# A nanobody against a Shewanella DinB family protein

The target is a DinB family protein from an unclassified Shewanella.

Target sequence: MLTHYISTIDQGVAFLARLKEHEYCQLADGIPSSIGSHTRHILDHFISLQTSLDTGVVDYEVRQRGALLETSLTEALSQFAEVRRWILGLNAMTITKIVRVNADIGIHESHIIQVDSTLSRELMFACSHAIHHYSTLKTIYQLMGGVTSAEFGLAPSTASFNRNQCAH

Starting nanobody, numbered sequentially along the chain: QVQLVESGGGLVQAGGSLRLSCAASGSILSIIEMGWYRQAPGKQREVVATSYSETNLDYADSVKGRFTISRDNDKNTVDLQMNNLKPEDTADYYCRAVGYDRNDELKFYWGQGTQVTVSS

Here is the predicted structure of the unmutated complex.
């Protein structure tokens, strides 16, 4: 289980490791957000999980408004490595802990709810959320003339379907 | 303590082929990516091809259909088959690896480079 989450982290790291420094903050035509903005979003979710070990609360509405994660490729890679080490250190007792999740569900105005979950369930969600952002990173980078692997940003079930088609 | 050793460079006529090889040695515990970069005289270093796995491969547009990257995880090697070479492919070619050391710290490793010269 955790090995697959580590693979999700490593896909993001490998993508970021190929960027030139200026590409991290660069805006592609027609896309109002940078690779850095999406990367900070991914990391905020994982940092919320780390914080929940002390607080019992996963708060996806808490944002790091620090410019470093959005503007420093080096800082983003360092944070991914720290998240990776954290996941490697998790054990069965920790991942089954009950947590309370704060999330905004309002489309037209803010509406915060709290729901019960487990750290294991939220780790699965954070990885799925990261993969969704990887799809956007792929698009941004391709618009800038970059090249990515065909599997980067694909949901695991979609990637499995595509491999099955190629086997025929 | 990780070393990347390139081989296979040389002089070749346009339309010819070369195969570059890179072997990683030393205490590499977890390599997540290997690839090839090149630097022509007076230009910045650029990506040529990368391998995230034996099947997850990327290529620069300028080399698609001509170059093939292959990775052997058992030997920690990455090869670049370069076909239909053009004078524009003349450069120093560098192997790169991205991985984690025994402290789970992200590390970048570069080879010394191998010269490829494509004559008209």
């Amino acid at each position: 289980m955790l090995t697959h989450y580590i693979s999700t982290i490593d896909q993001g790291v490998a993508f970021l490791a190929r960027l030139k420094e200026h590409e991290y903050c660069q805006l592609a035509d027609g896309i109002p957000s940078s690779i850095g903005s999406h990367t900070r979003h991914i990391l905020d979710h994982f940092i919320s999980l780390q914080t929940s070990l002390d607080t019992g609360v996963v708060d996806y509405e808490v944002r790091q408004r620090g410019a470093l994660l959005e503007t420093s490729l080096t800082e983003a890679l360092s944070q991914f490595a720290e998240v990776r080490r954290w996941i490697l250190g998790l054990n069965a007792m920790t991942i089954t802990k009950i947590v309370r999740v704060n999330a905004d569900i309002g489309i037209h105005e803010s509406h915060i709810i709290q729901v019960d979950s487990t750290l294991s369930r939220e780790l699965m969600f954070a990885c799925s959320h990261a993969i969704h952002h990887y799809s956007t990173l792929k698009t941004i980078y391709q618009l800038m003339g970059g090249v990515t692997s065909a599997e980067f940003g694909l949901a695991p079930s979609t990637a499995s379907f595509n491999r099955n088609q190629c086997a025929h | 303590q990780v070393q990347l050793v390139e081989s296979g460079g040389g002089l070749v006529q346009a339309g010819g082929s070369l195969r570059l090889s890179c072997a990683a040695s030393g205490s590499i515990l977890s390599i997540i990516e290997m690839g090839w970069y090149r630097q022509a005289p007076g230009k910045q270093r650029e990506v040529v091809a990368t391998s995230y796995s034996e099947t997850n491969l990327d290529y620069a547009d300028s080399v698609k259909g001509r170059f093939t990257i292959s990775r052997d995880n058992d030997k920690n090697t990455v090869d670049l088959q370069m076909n239909n070479l053009k004078p524009e492919d003349t450069a120093d070619y560098y192997c790169r690896a991205v991985g984690y050391d025994r402290n789970d710290e992200l590390k970048f490793y570069w080879g010394q480079g191998t010269q490829v010269t494509v004559s008209s």

All structures and binding outcomes here are computed predictions, and none has been checked by experiment.

1. The first replacement is p.Tyr100Ile, in the binder's CDR3. Tyr100 hydrogen-bonds to target Asp10 and rests against target Arg84. The change is predicted to make the binder less potent, so the starting design remains the parent sequence. The variant has no reliable docked position. Isoleucine lacks both the hydroxyl and the flat ring, and either could matter.

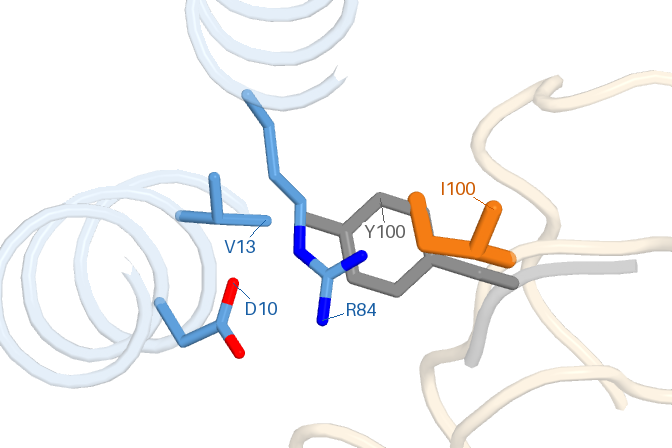
The site of p.Tyr100Ile with target Asp10, Val13 and Arg84, showing the old side chain in gray, the new one in orange and target residues in blue. Only one of the repeated predictions is pictured each time, with dashes for its possible hydrogen bonds; only those that persist from model to model count as bonds in the text.

2. This step pairs p.Arg96His with p.Glu105Trp, both in CDR3. Arg96 hydrogen-bonds to the backbone of target Ala17, while Glu105 only grazes target Arg85. The computed verdict is destabilizing for binding, and neither is kept. The complex cannot be modelled with confidence. Histidine may be too short to reach that backbone, but the bulky tryptophan could equally be responsible.

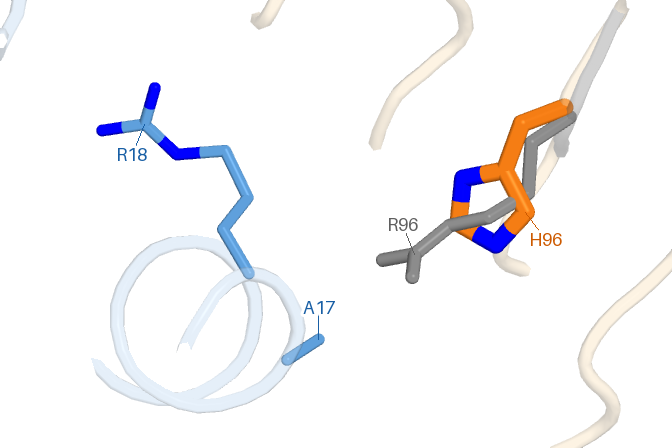
The p.Arg96His variant laid onto the earlier design's pose, near target Ala17 and Arg18.

3. Next is p.Phe108Leu, at a CDR3 ring that lies against target Ala17. The predicted outcome for target engagement is a loss, and Phe108 stays. No convincing binding mode emerges. Leucine is still hydrophobic, which suggests that the size or flatness of the ring counts here.

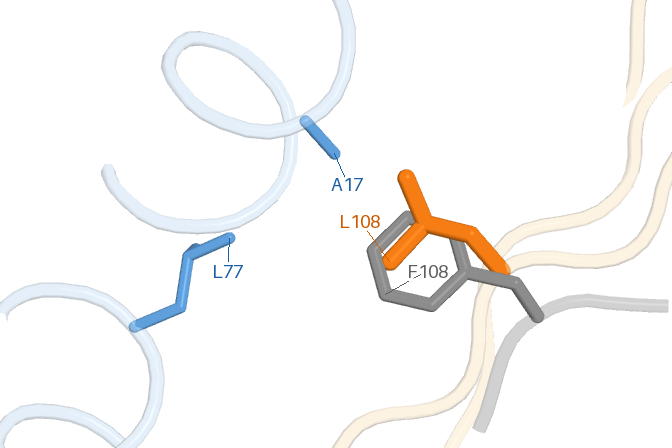
The site of p.Phe108Leu with target Ala17 and Leu77.

4. In CDR1, p.Glu33Asp shortens a side chain that packs against target Arg18 and forms a salt bridge with it. This renders the binder far more potent in the prediction, and the variant becomes the parent sequence. Asp33 keeps the salt bridge without the packing, and binder Tyr100 now also leans on target Asp10. Probably the shorter, less flexible acid holds the same charge pair while letting the neighboring surfaces settle together.

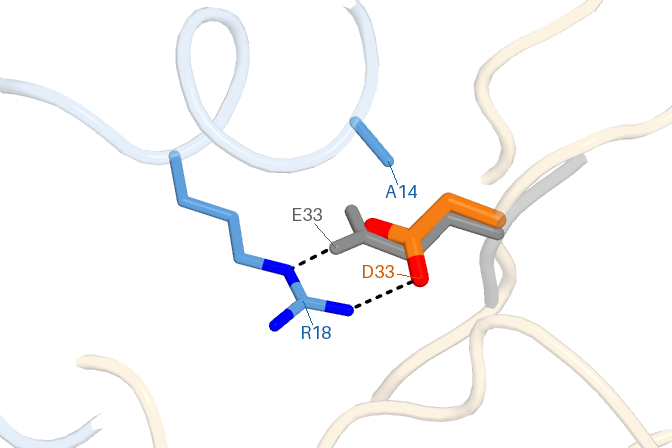
The site of p.Glu33Asp with target Ala14 and Arg18.

5. With p.Tyr100Asp, an acid replaces the ring that now packs on target Asp10 and Arg84 and hydrogen-bonds to the former. The modelled verdict is strongly destabilizing, and the parent sequence stands. The binder's placement becomes uncertain. Like isoleucine, aspartate lacks tyrosine's reach and ring, and its charge may also repel Asp10.

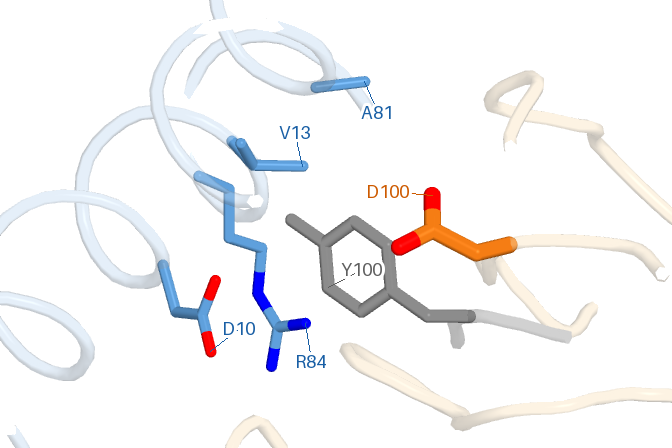
The site of p.Tyr100Asp with target Asp10, Val13, Ala81 and Arg84.

6. The replacement p.Phe108Val returns to the ring covering target Ala17. The result for engagement is a large predicted loss, and it is discarded. Val108 makes no persistent target contact. Binder Asp33 picks up packing on target Ala14, but Tyr100 no longer packs on target Asp10, and Asp104 loses its salt bridge to target Arg84. Together with the leucine result, this suggests that the ring helps brace CDR3 as a whole.

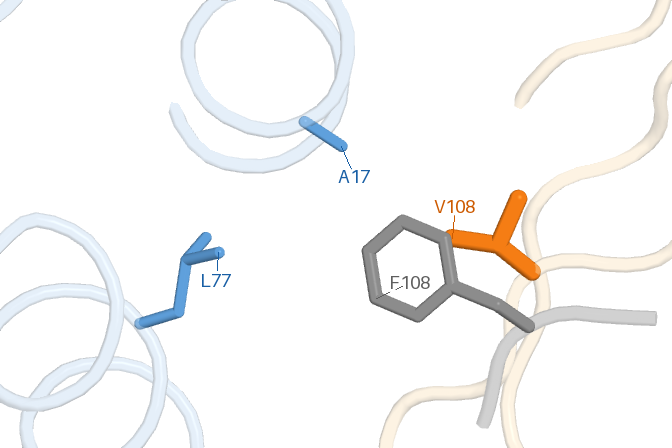
The site of p.Phe108Val with target Ala17 and Leu77.

7. Also in CDR3, p.Leu106Phe enlarges the residue sitting on target Val13 and Leu77. The binder is expected to be less potent, so Leu106 is retained. Phe106 touches the same residues, and binder Glu105 gains a salt bridge to target Arg85, but binder Tyr52 loses a hydrogen bond to the backbone of target Ser7. The ring may fit this hydrophobic patch only by shifting the nanobody.

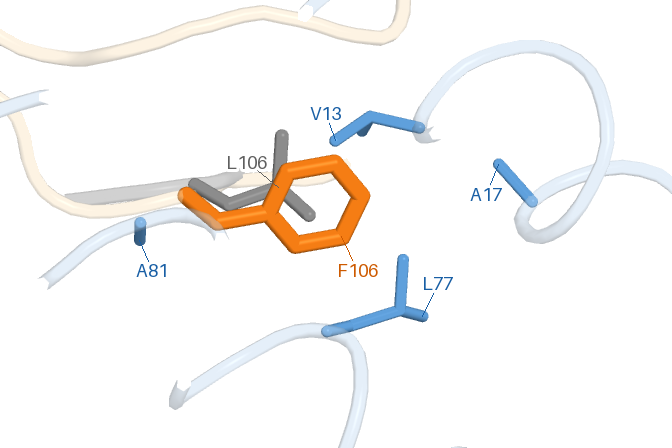
The site of p.Leu106Phe with target Val13, Ala17, Leu77 and Ala81.

8. The replacement p.Val98Met lengthens another CDR3 side chain in contact with target Ala17. It is computed to be strongly destabilizing for binding and is dropped. No dependable arrangement of the complex is found. An alanine lets the binder come very close to the helix, probably leaving too little room for methionine.

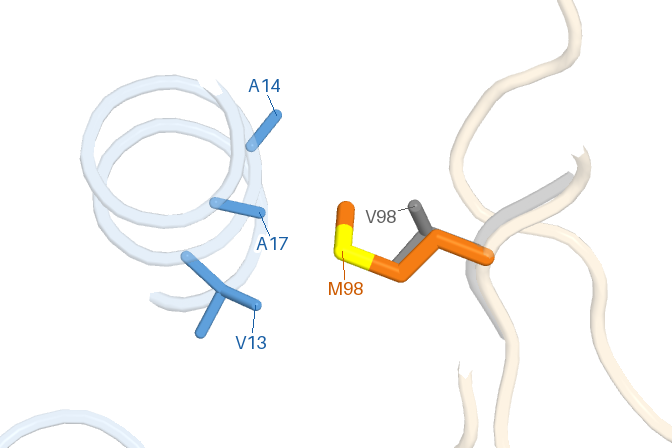
The site of p.Val98Met with target Val13, Ala14 and Ala17.

9. At the same contact with target Ala17, p.Val98Ile adds just one carbon. The predicted effect on engagement is a loss, and valine stays. Ile98 only brushes Ala17, while binder Asp33 packs on target Ala14 and gives up its salt bridge to target Arg18. As with methionine, extra bulk seems to disturb a close fit.

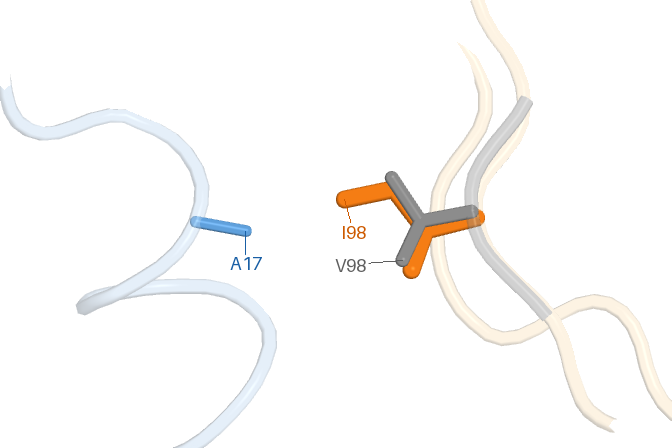
The site of p.Val98Ile with target Ala17.

10. This step combines p.Ser30Leu in CDR1 with p.Thr50Ile in CDR2. Ser30 has only a glancing contact with target Arg84, whereas Thr50 packs against target Arg18 and hydrogen-bonds to it. The pair makes the binder far less potent in the model, and neither goes forward. The docking is no longer trustworthy. Both replacements put larger hydrocarbon side chains beside arginines, and their effects cannot be separated.

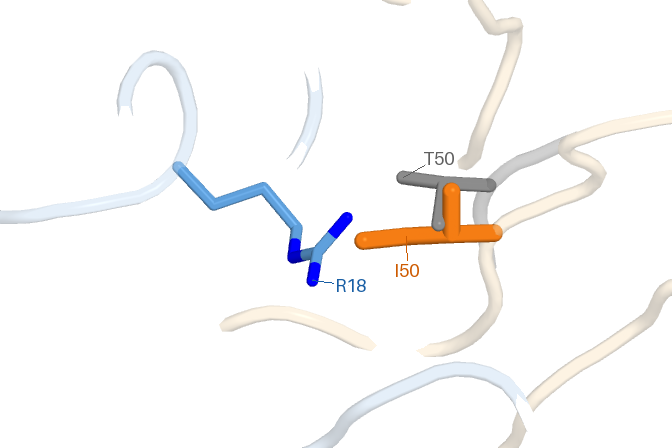
The site of p.Thr50Ile with target Arg18.

11. With p.Leu106Ala, the side chain on target Val13 and Leu77 is cut back to a methyl group. The predicted verdict is strongly destabilizing, and the parent sequence is unchanged. The variant finds no well-defined pose. Alanine presumably leaves the patch uncovered, and since phenylalanine also falls short, leucine looks well matched in size.

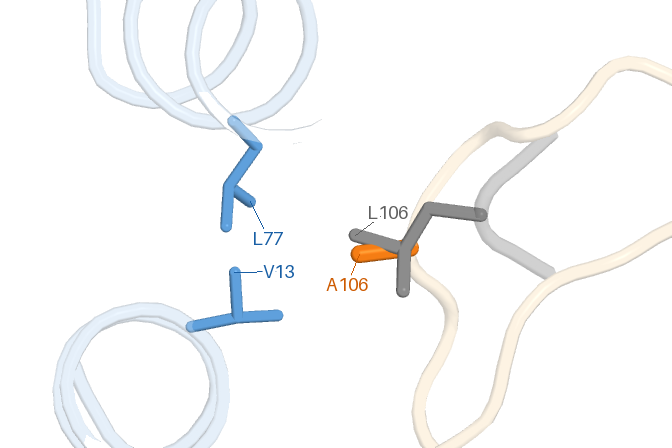
The site of p.Leu106Ala with target Val13 and Leu77.

12. In CDR2, p.Asp58Ala removes an acid that forms a salt bridge with target Arg18 and touches target Thr148. The computed outcome for engagement is an improvement, and this becomes the parent sequence. Ala58 packs on target Thr148 and Ser149, and the binder's framework residue Val47 now meets target Val147. With Asp33 already paired to Arg18, a second acid may be dispensable, and a small neutral side chain may let this target loop approach more closely.

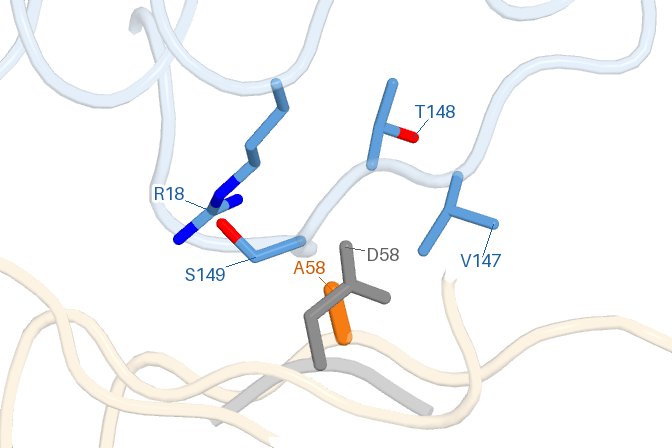
The site of p.Asp58Ala with target Arg18, Val147, Thr148 and Ser149.

13. Here p.Ile32Val in CDR1 accompanies p.Tyr52Phe in CDR2. Ile32 lies on target Asp10, Val13 and Ala14. Tyr52 lies on target Asp10, Gln11 and Ala14 and hydrogen-bonds to the backbone of Ser7. Together they are predicted to make the binder more potent, and both enter the parent sequence. Each keeps its packing partners, but the Ser7 bond goes, as do binder Thr50's hydrogen bond to target Arg18 and Tyr100's packing on Asp10. The contacts do not explain the gain, and neither replacement can be credited alone.

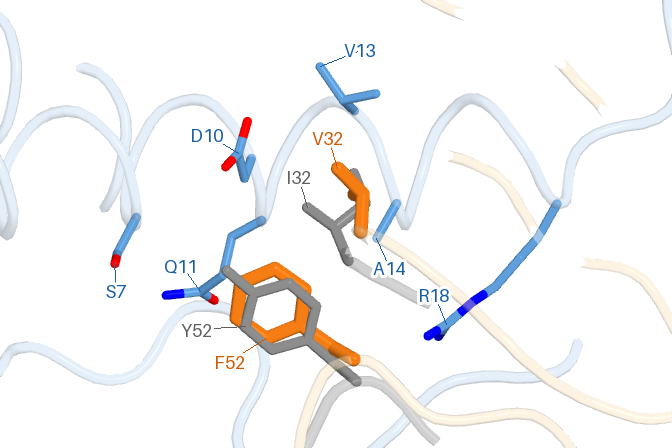
The sites of p.Ile32Val and p.Tyr52Phe with target Ser7, Asp10, Gln11, Val13, Ala14 and Arg18.

14. The replacement p.Ser30Asp puts a charge on a CDR1 residue that skims target Asp10 and Arg84. The modelled verdict is roughly neutral for binding, so Ser30 is kept. Asp30 forms a salt bridge with Arg84, while binder Val32 loses its packing on target Val13 and Ala14. The gain and the loss may simply cancel.

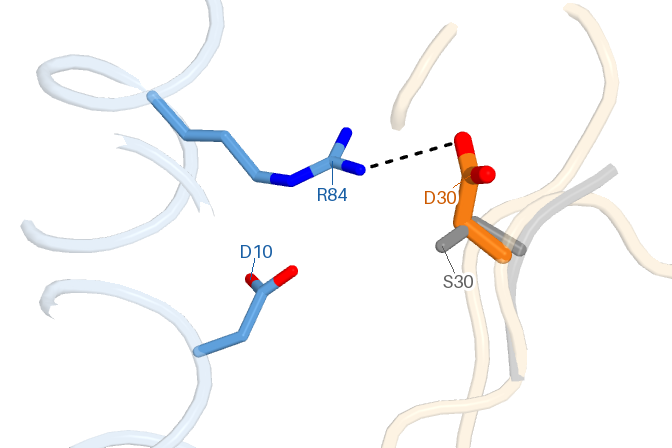
The site of p.Ser30Asp with target Asp10 and Arg84.

15. In CDR2, p.Thr55Arg extends a residue that makes only marginal contact with target Glu151. Predicted engagement is essentially unchanged, and the parent sequence stands. Arg55 packs against target Glu151 and Arg163 without forming a salt bridge, and binder Thr50 trades packing on target Arg18 for a hydrogen bond. Any attraction to Glu151 may be offset by the positive charge of Arg163.

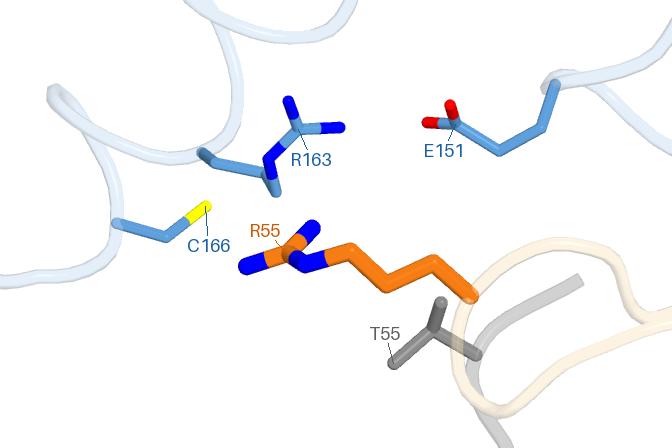
The site of p.Thr55Arg with target Glu151, Arg163 and Cys166.

The best design is the one from step 13, carrying p.Ile32Val, p.Glu33Asp, p.Tyr52Phe and p.Asp58Ala. Its interface is modelled with confidence, and it is predicted to bind far better than the starting nanobody.

Final sequence: QVQLVESGGGLVQAGGSLRLSCAASGSILSIVDMGWYRQAPGKQREVVATSFSETNLAYADSVKGRFTISRDNDKNTVDLQMNNLKPEDTADYYCRAVGYDRNDELKFYWGQGTQVTVSS

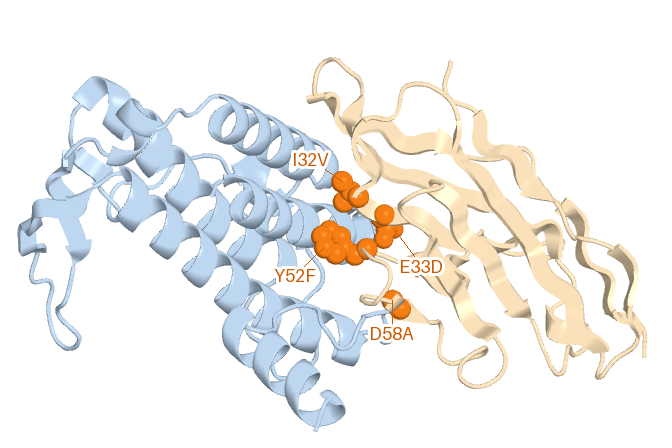
The whole final complex, with the target in pale blue, the binder in pale orange and the side chains that differ from the start as orange spheres.

The predictions favor a binder fitted closely to the target helix running from Asp10 to Arg18. In CDR3 that means a compact valine at 98 and an aromatic ring at 108 over target Ala17, leucine at 106 on target Val13 and Leu77, and tyrosine at 100 spanning target Asp10 and Arg84. Binder Arg96 bonds to the Ala17 backbone and Asp104 pairs with Arg84, though neither is tested on its own.

In CDR1 and CDR2, the predictions favor a short acid at 33 for target Arg18 and a small neutral residue at 58 against the target's Val147 to Ser149 loop. Binder Val32 and Phe52 are favored as a pair around target Ala14.

The changes they disfavor are extra bulk at binder position 98, a much smaller or larger residue at 106, and loss of the ring at 100 or 108. Added charges at the peripheral positions 30 and 55 bring no predicted benefit, so on this surface fit appears to matter more than additional charge pairs.